Researcher: The target is a DUF4649 family protein, with this sequence: MLNIYYQVAEDAKPMEKEYGSVNEFLQGQYLEVPPLQDHFKVIKATIDGEEVTLKDQTIGGLFNLLNK

The starting minibinder is: EDELFRAAQSVKSKADYERVKDEIRRLLKERAGSPLGRFLLDLFDAVERGDVDIDAWKDRLAEIKKEHGIPDEEFDRPQRIQRLLIRIYRILQQ

The predicted pose of the binder on its target:
Amino acid sequence: MLNIYYQVAEDAKPMEKEYGSVNEFLQGQYLEVPPLQDHFKVIKATIDGEEVTLKDQTIGGLFNLLNK
Amino acid sequence: EDELFRAAQSVKSKADYERVKDEIRRLLKERAGSPLGRFLLDLFDAVERGDVDIDAWKDRLAEIKKEHGIPDEEFDRPQRIQRLLIRIYRILQQ
Repeated sequence: MLNIYYQVAEDAKPMEKEYGSVNEFLQGQYLEVPPLQDHFKVIKATIDGEEVTLKDQTIGGLFNLLNK
Repeated sequence: EDELFRAAQSVKSKADYERVKDEIRRLLKERAGSPLGRFLLDLFDAVERGDVDIDAWKDRLAEIKKEHGIPDEEFDRPQRIQRLLIRIYRILQQ
């Protein structure tokens, strides 16, 4: 279970998106119109409740971390 | 417009790559007048050589964004194309 807390812009309200798996997130980001834009800021992300350590705090950074 | 993205996205096998590689190169060459287009063409050349240091290419893209003051919304698409080119590289390594 991947949960992503993100903002569409620096001053925007925090949003949350949940995926049943990391692969579901990754496959969605390959779509021509992805569910989340790469520049959205990531407040935090968790996998099965365990917080993921991000160097690049964007959806693009999260993708790069998880797509190893 | 989105021809480059769709061509790169269509590659799911080595056979797909062989079918579209010339189209991908042509489309990248059309865009090579910009720093991002040149970067993506250079990455594609590395993919064809089978010589991609994935982390180095990701770092270089981030440097180009900073060096040229590229706004976030203009950076999303090149970043997504980079991912597709890296995915092609991984397919070719199999």

Modeller: All the structures and binding outcomes we discuss are computed predictions, not measurements.

Researcher: Is the binder's Arg83Met variant likely to gain or lose affinity?

Modeller: It is predicted to lose affinity. Arg83, in helix 5, forms a salt bridge with target Asp38 and rests against target Phe63. With methionine, the binder has no reliably modelled position on the target. Methionine is long but uncharged, so losing the charge pair is a plausible cause.

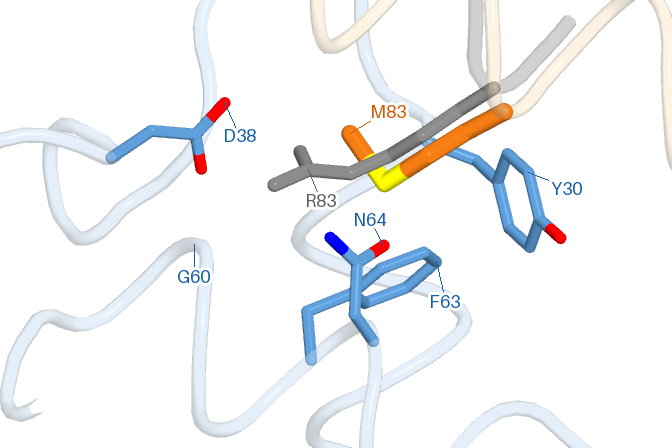
Arg83Met near target Tyr30, Asp38 and Phe63, with the old side chain gray, the new one orange and target residues blue. Each close-up shows one of several predicted models, with close polar atoms joined by dashes; a bond that most other predictions lack is treated as absent in the text.

Researcher: Claim: Lys58Ile binds better than the starting design. Agree or disagree?

Modeller: Agree, it is predicted to bind far better, and it becomes the best design so far. Both side chains lie against target Asn64 from helix 4. Isoleucine may supply a firmer nonpolar surface there, without the cost of partly burying a flexible, charged lysine.

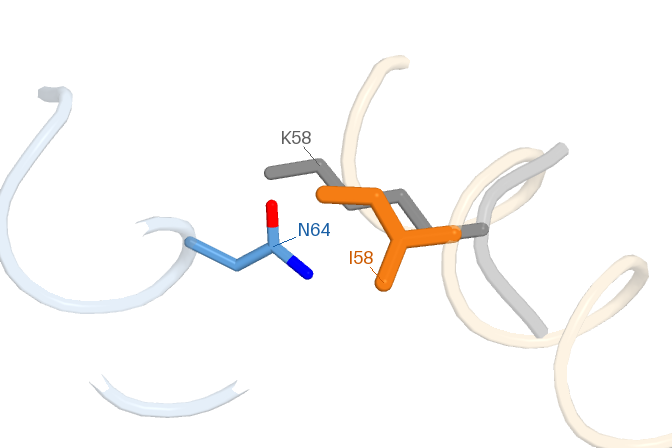
Lys58Ile beside target Asn64.

Researcher: If we add Asp76Ser to that design, do we lose affinity?

Modeller: Yes, predicted affinity falls sharply. Asp76, in helix 5, sits against target Asp38 and His39 and hydrogen bonds to both the backbone and side chain of that histidine. Serine only grazes Asp38. It seems too short to make those bonds.

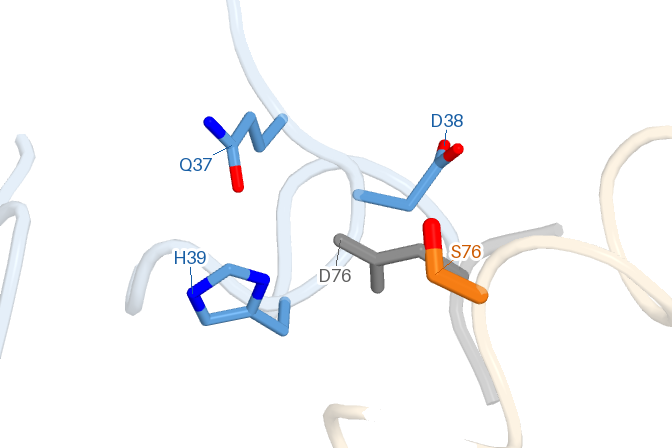
Asp76Ser with target Gln37, Asp38 and His39.

Researcher: Does Asp76Tyr weaken or strengthen the binder's grip?

Modeller: It greatly weakens the modelled grip. Tyrosine still touches target Asp38 and His39, but both hydrogen bonds vanish, and binder Asp72 loses its contact with His39. Together with the serine result, this suggests that the site needs aspartate's well-placed acceptor oxygens, and that filling the space is not enough.

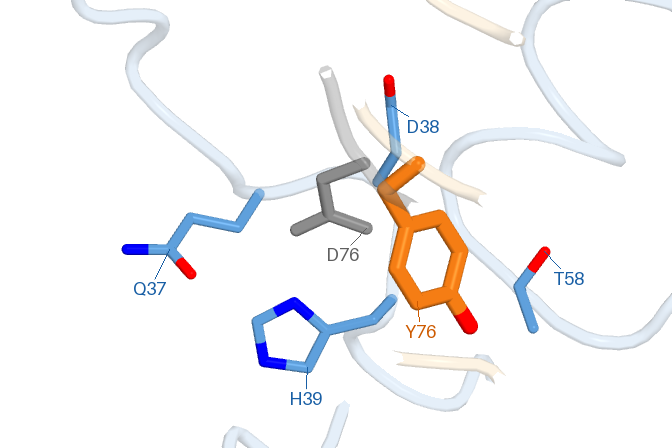
Asp76Tyr with target Gln37, Asp38, His39 and Thr58.

Researcher: True or false: Asp55Tyr would outperform the best design so far.

Modeller: False, it is expected to underperform. Binder Asp55, in helix 4, makes a salt bridge with target Lys68, while tyrosine merely brushes that lysine and target Asn64. The ring apparently gains too little contact to pay for the lost charge pair.

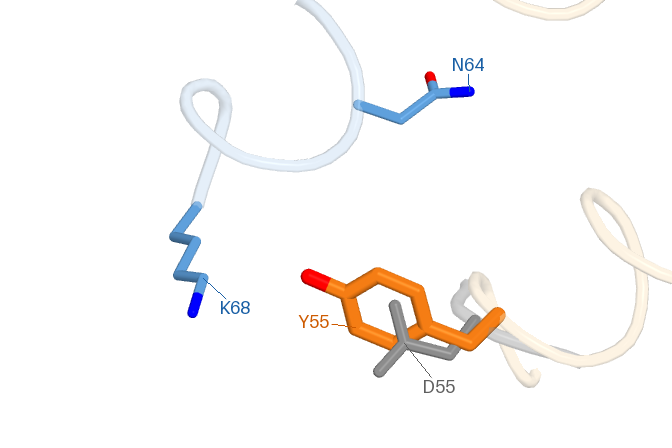
Asp55Tyr near target Asn64 and Lys68.

Researcher: How would you tag Arg87Gln: better, worse or tie?

Modeller: Worse, by a large predicted margin. Both residues lean on target Tyr30 from helix 5. Elsewhere, binder Asp2 is no longer close to the like charge of target Glu32, which should if anything help. The contacts alone don't explain the drop, though arginine's positive charge may attract the tyrosine ring in a way neutral glutamine cannot.

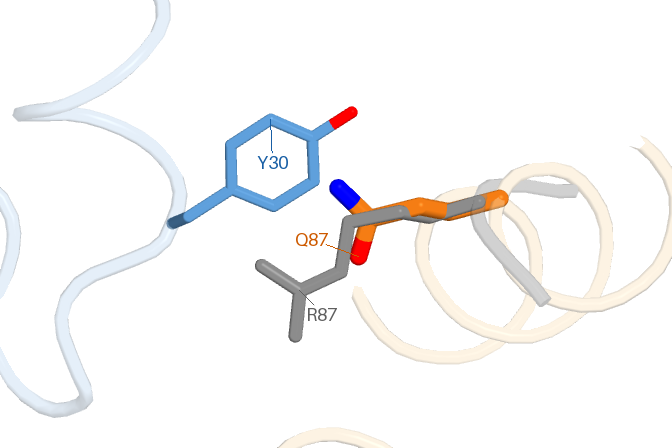
Arg87Gln beside target Tyr30.

Researcher: Assess whether Arg90Val is likely to gain or lose affinity.

Modeller: A loss is predicted. Arg90, late in helix 5, lies along target Asn67 and hydrogen bonds to its backbone and side chain. Valine makes no lasting contact with the target, presumably because its side chain is short and cannot donate hydrogen bonds.

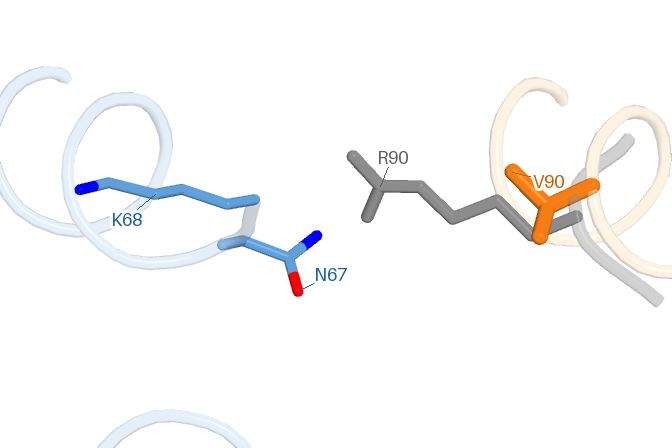
Arg90Val near target Asn67 and Lys68.

Researcher: Suppose I claim that Glu1Ser binds better than the best design so far. Do you agree?

Modeller: I agree, it is computed to bind better, and it is carried forward with Lys58Ile. Neither residue keeps a contact with the target from the binder's opening loop, so no direct interaction explains the gain. Removing a negative charge might ease longer-range repulsion from target Glu32.

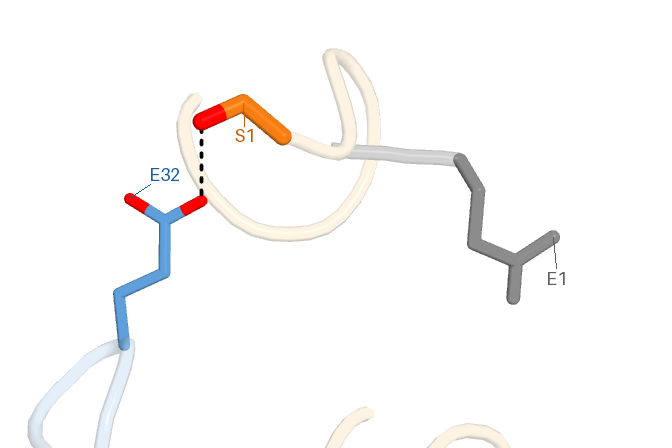
Glu1Ser and target Glu32, with the old binder laid onto the new pose.

Researcher: If we make Arg80Tyr, does affinity drop?

Modeller: Yes, modelled affinity drops steeply. Arg80, in helix 5, hydrogen bonds to the backbone of target Leu31 and Glu32 and touches target Pro34. Tyrosine bonds to the target backbone at Gln29, Tyr30 and Leu31, and contacts Tyr30 and Pro34. However, the Glu32 backbone bond goes, as does binder Arg6's salt bridge to Glu32. The new contacts seem a poor exchange for that hold on the target's loop.

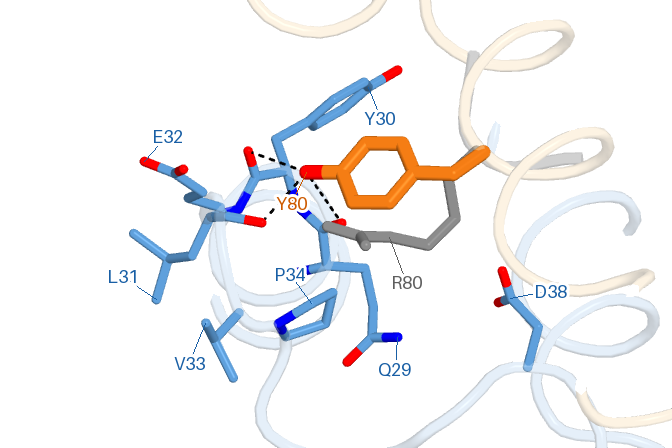
Arg80Tyr with the target stretch from Gln29 to Pro34.

Researcher: Would Arg87Lys tighten or loosen the hold on the target?

Modeller: It loosens the predicted hold. Lysine keeps both the positive charge and the contact with target Tyr30, and it costs less than glutamine does. Charge may therefore help, with arginine's flat guanidinium group suiting the ring better than lysine's amine.

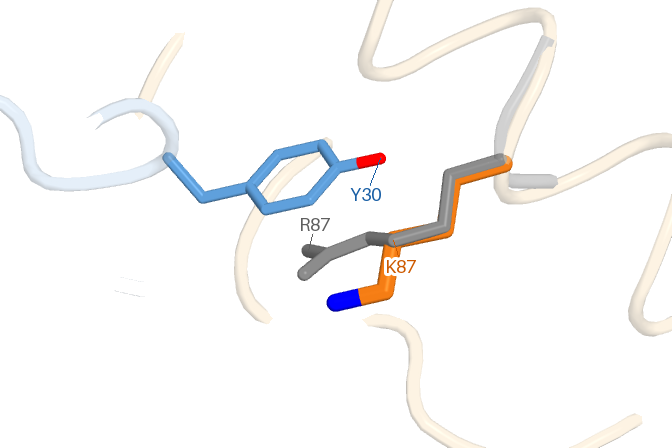
Arg87Lys next to target Tyr30.

Researcher: True or false: Arg87Tyr would beat the best design so far.

Modeller: False, it is predicted to bind worse, although it too meets target Tyr30. One reading of all three replacements is that lysine offers charge, tyrosine offers a broad stacking face, and glutamine has no charge and only a small amide. Arginine supplies both features.

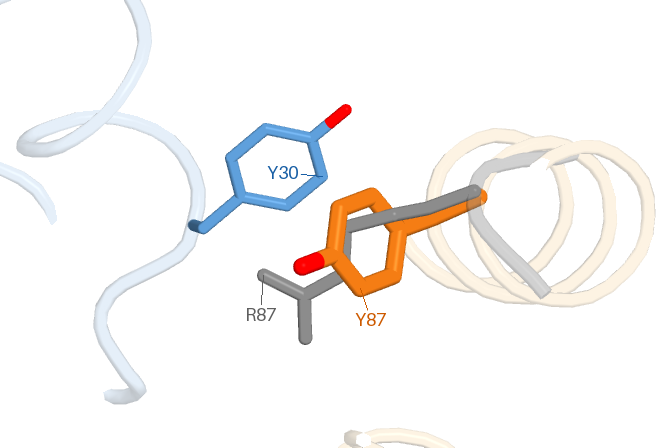
Arg87Tyr alongside target Tyr30.

Researcher: Tag Asp59Glu as better, worse or tie.

Modeller: A predicted tie, so aspartate stays. Binder Asp59, in helix 4, forms a salt bridge with target Lys55, whereas glutamate has no persistent target contact. That bridge may be worth little, or keeping the negative charge nearby may suffice.

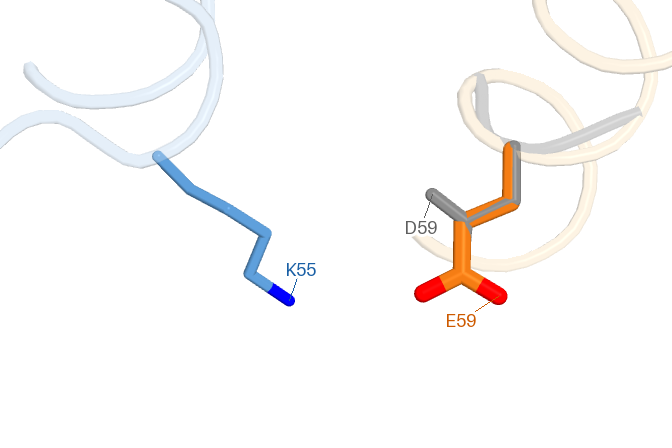
Asp59Glu with target Lys55.

Researcher: Is affinity likely to rise or fall with Gln79Asn?

Modeller: It is expected to fall. Gln79, in helix 5, rests on target Asp38, and the shorter asparagine hydrogen bonds to it instead. A new hydrogen bond need not be a net gain, since both partners give up bonds to water. Here it may not make up for the lost packing.

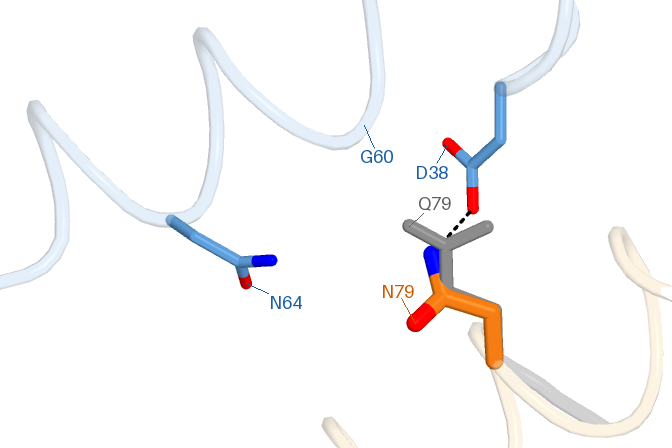
Gln79Asn near target Asp38, Gly60 and Asn64.

Researcher: Claim: Arg80Phe improves on the best design so far. Agree or disagree?

Modeller: Disagree; its computed binding is worse. Phenylalanine lies against target Tyr30, Leu31 and Pro34, but cannot make arginine's hydrogen bonds to the backbone of target Leu31 and Glu32. Both aromatic replacements fall short, suggesting that this loop prefers a positively charged hydrogen bond donor to a ring.

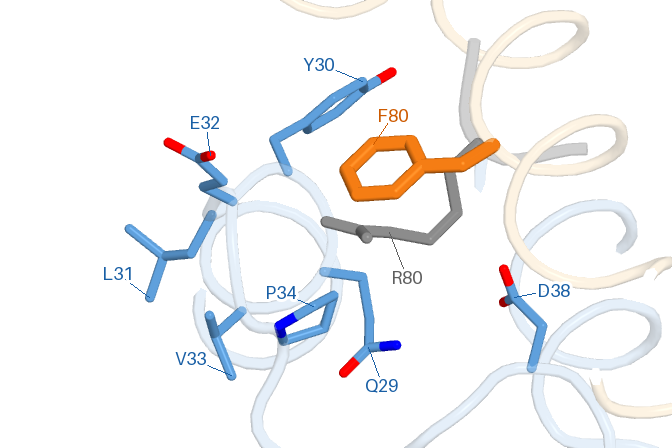
Arg80Phe with target Tyr30, Leu31, Glu32 and Pro34.

Researcher: If we make Asp42Asn, do we lose affinity?

Modeller: No, predicted affinity stays about the same, and the mutation is not kept. Neither residue at this helix 3 position engages the target consistently, so its charge appears to matter little.

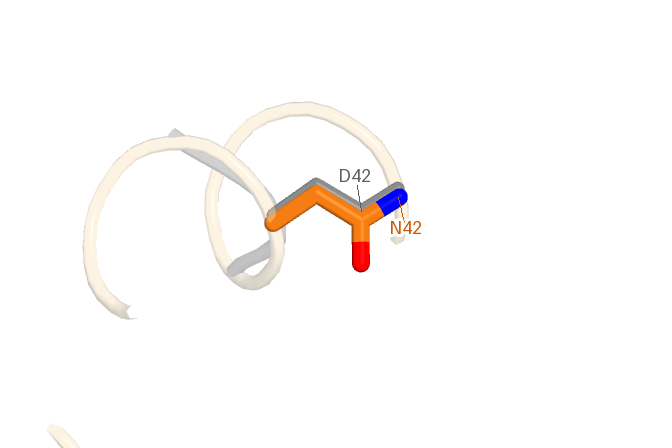
Asp42Asn, with no target residue close enough to draw.

Researcher: Does Pro71Gly weaken or strengthen the grip?

Modeller: It strengthens the modelled grip and is kept. Position 71 lies in the loop before helix 5, with no stable target contact before or after. Nearby, binder Glu73 replaces Asp72 against target His39, and binder Gln79 loses its contact with target Asp38. Glycine's flexibility may let the helix settle more favorably.

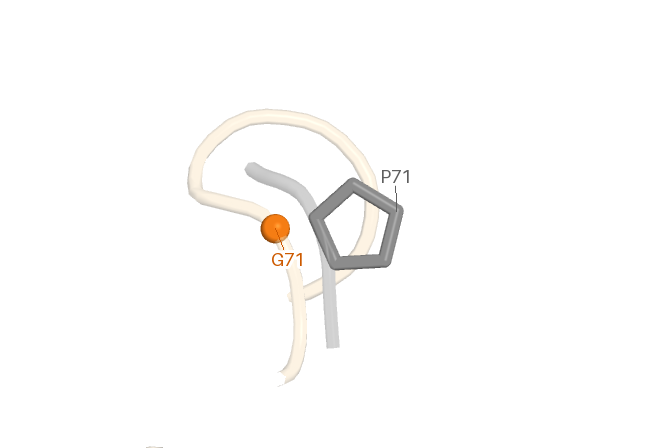
Pro71Gly, with no target residue near enough to show.

Researcher: Which design is best overall?

Modeller: The Glu1Ser/Lys58Ile/Pro71Gly variant, which is predicted to bind far better than the start and has a confidently modelled interface. Its sequence is: SDELFRAAQSVKSKADYERVKDEIRRLLKERAGSPLGRFLLDLFDAVERGDVDIDAWIDRLAEIKKEHGIGDEEFDRPQRIQRLLIRIYRILQQ

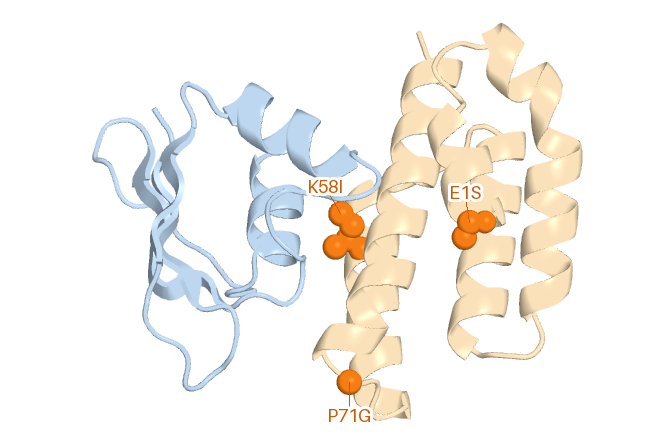
The whole final complex, with the target pale blue, the binder pale orange and the Glu1Ser/Lys58Ile/Pro71Gly changes as orange spheres.

Researcher: What does this target want from a binder?

Modeller: The predictions favor a largely polar face on binder helix 5. They favor aspartate at 76 to hydrogen bond with target His39, and arginine at four positions: 80 for the backbone of target Leu31 and Glu32, 83 for target Asp38 and Phe63, 87 for target Tyr30, and 90 for target Asn67. On helix 4, they favor nonpolar isoleucine at 58 against target Asn64, and negatively charged aspartate at 55 opposite target Lys68. Binder Phe5 and Arg6 also meet target Glu32, and binder Gln9 and Leu84 meet target Tyr30, though no variant tests those positions.

Away from direct contact, the predictions prefer neutral serine at binder position 1 and flexible glycine at 71. They argue against shortening binder Gln79, treating lysine as equivalent to arginine at 87, and trading the key charged side chains for small, nonpolar or aromatic ones, even when the replacement touches more of the target.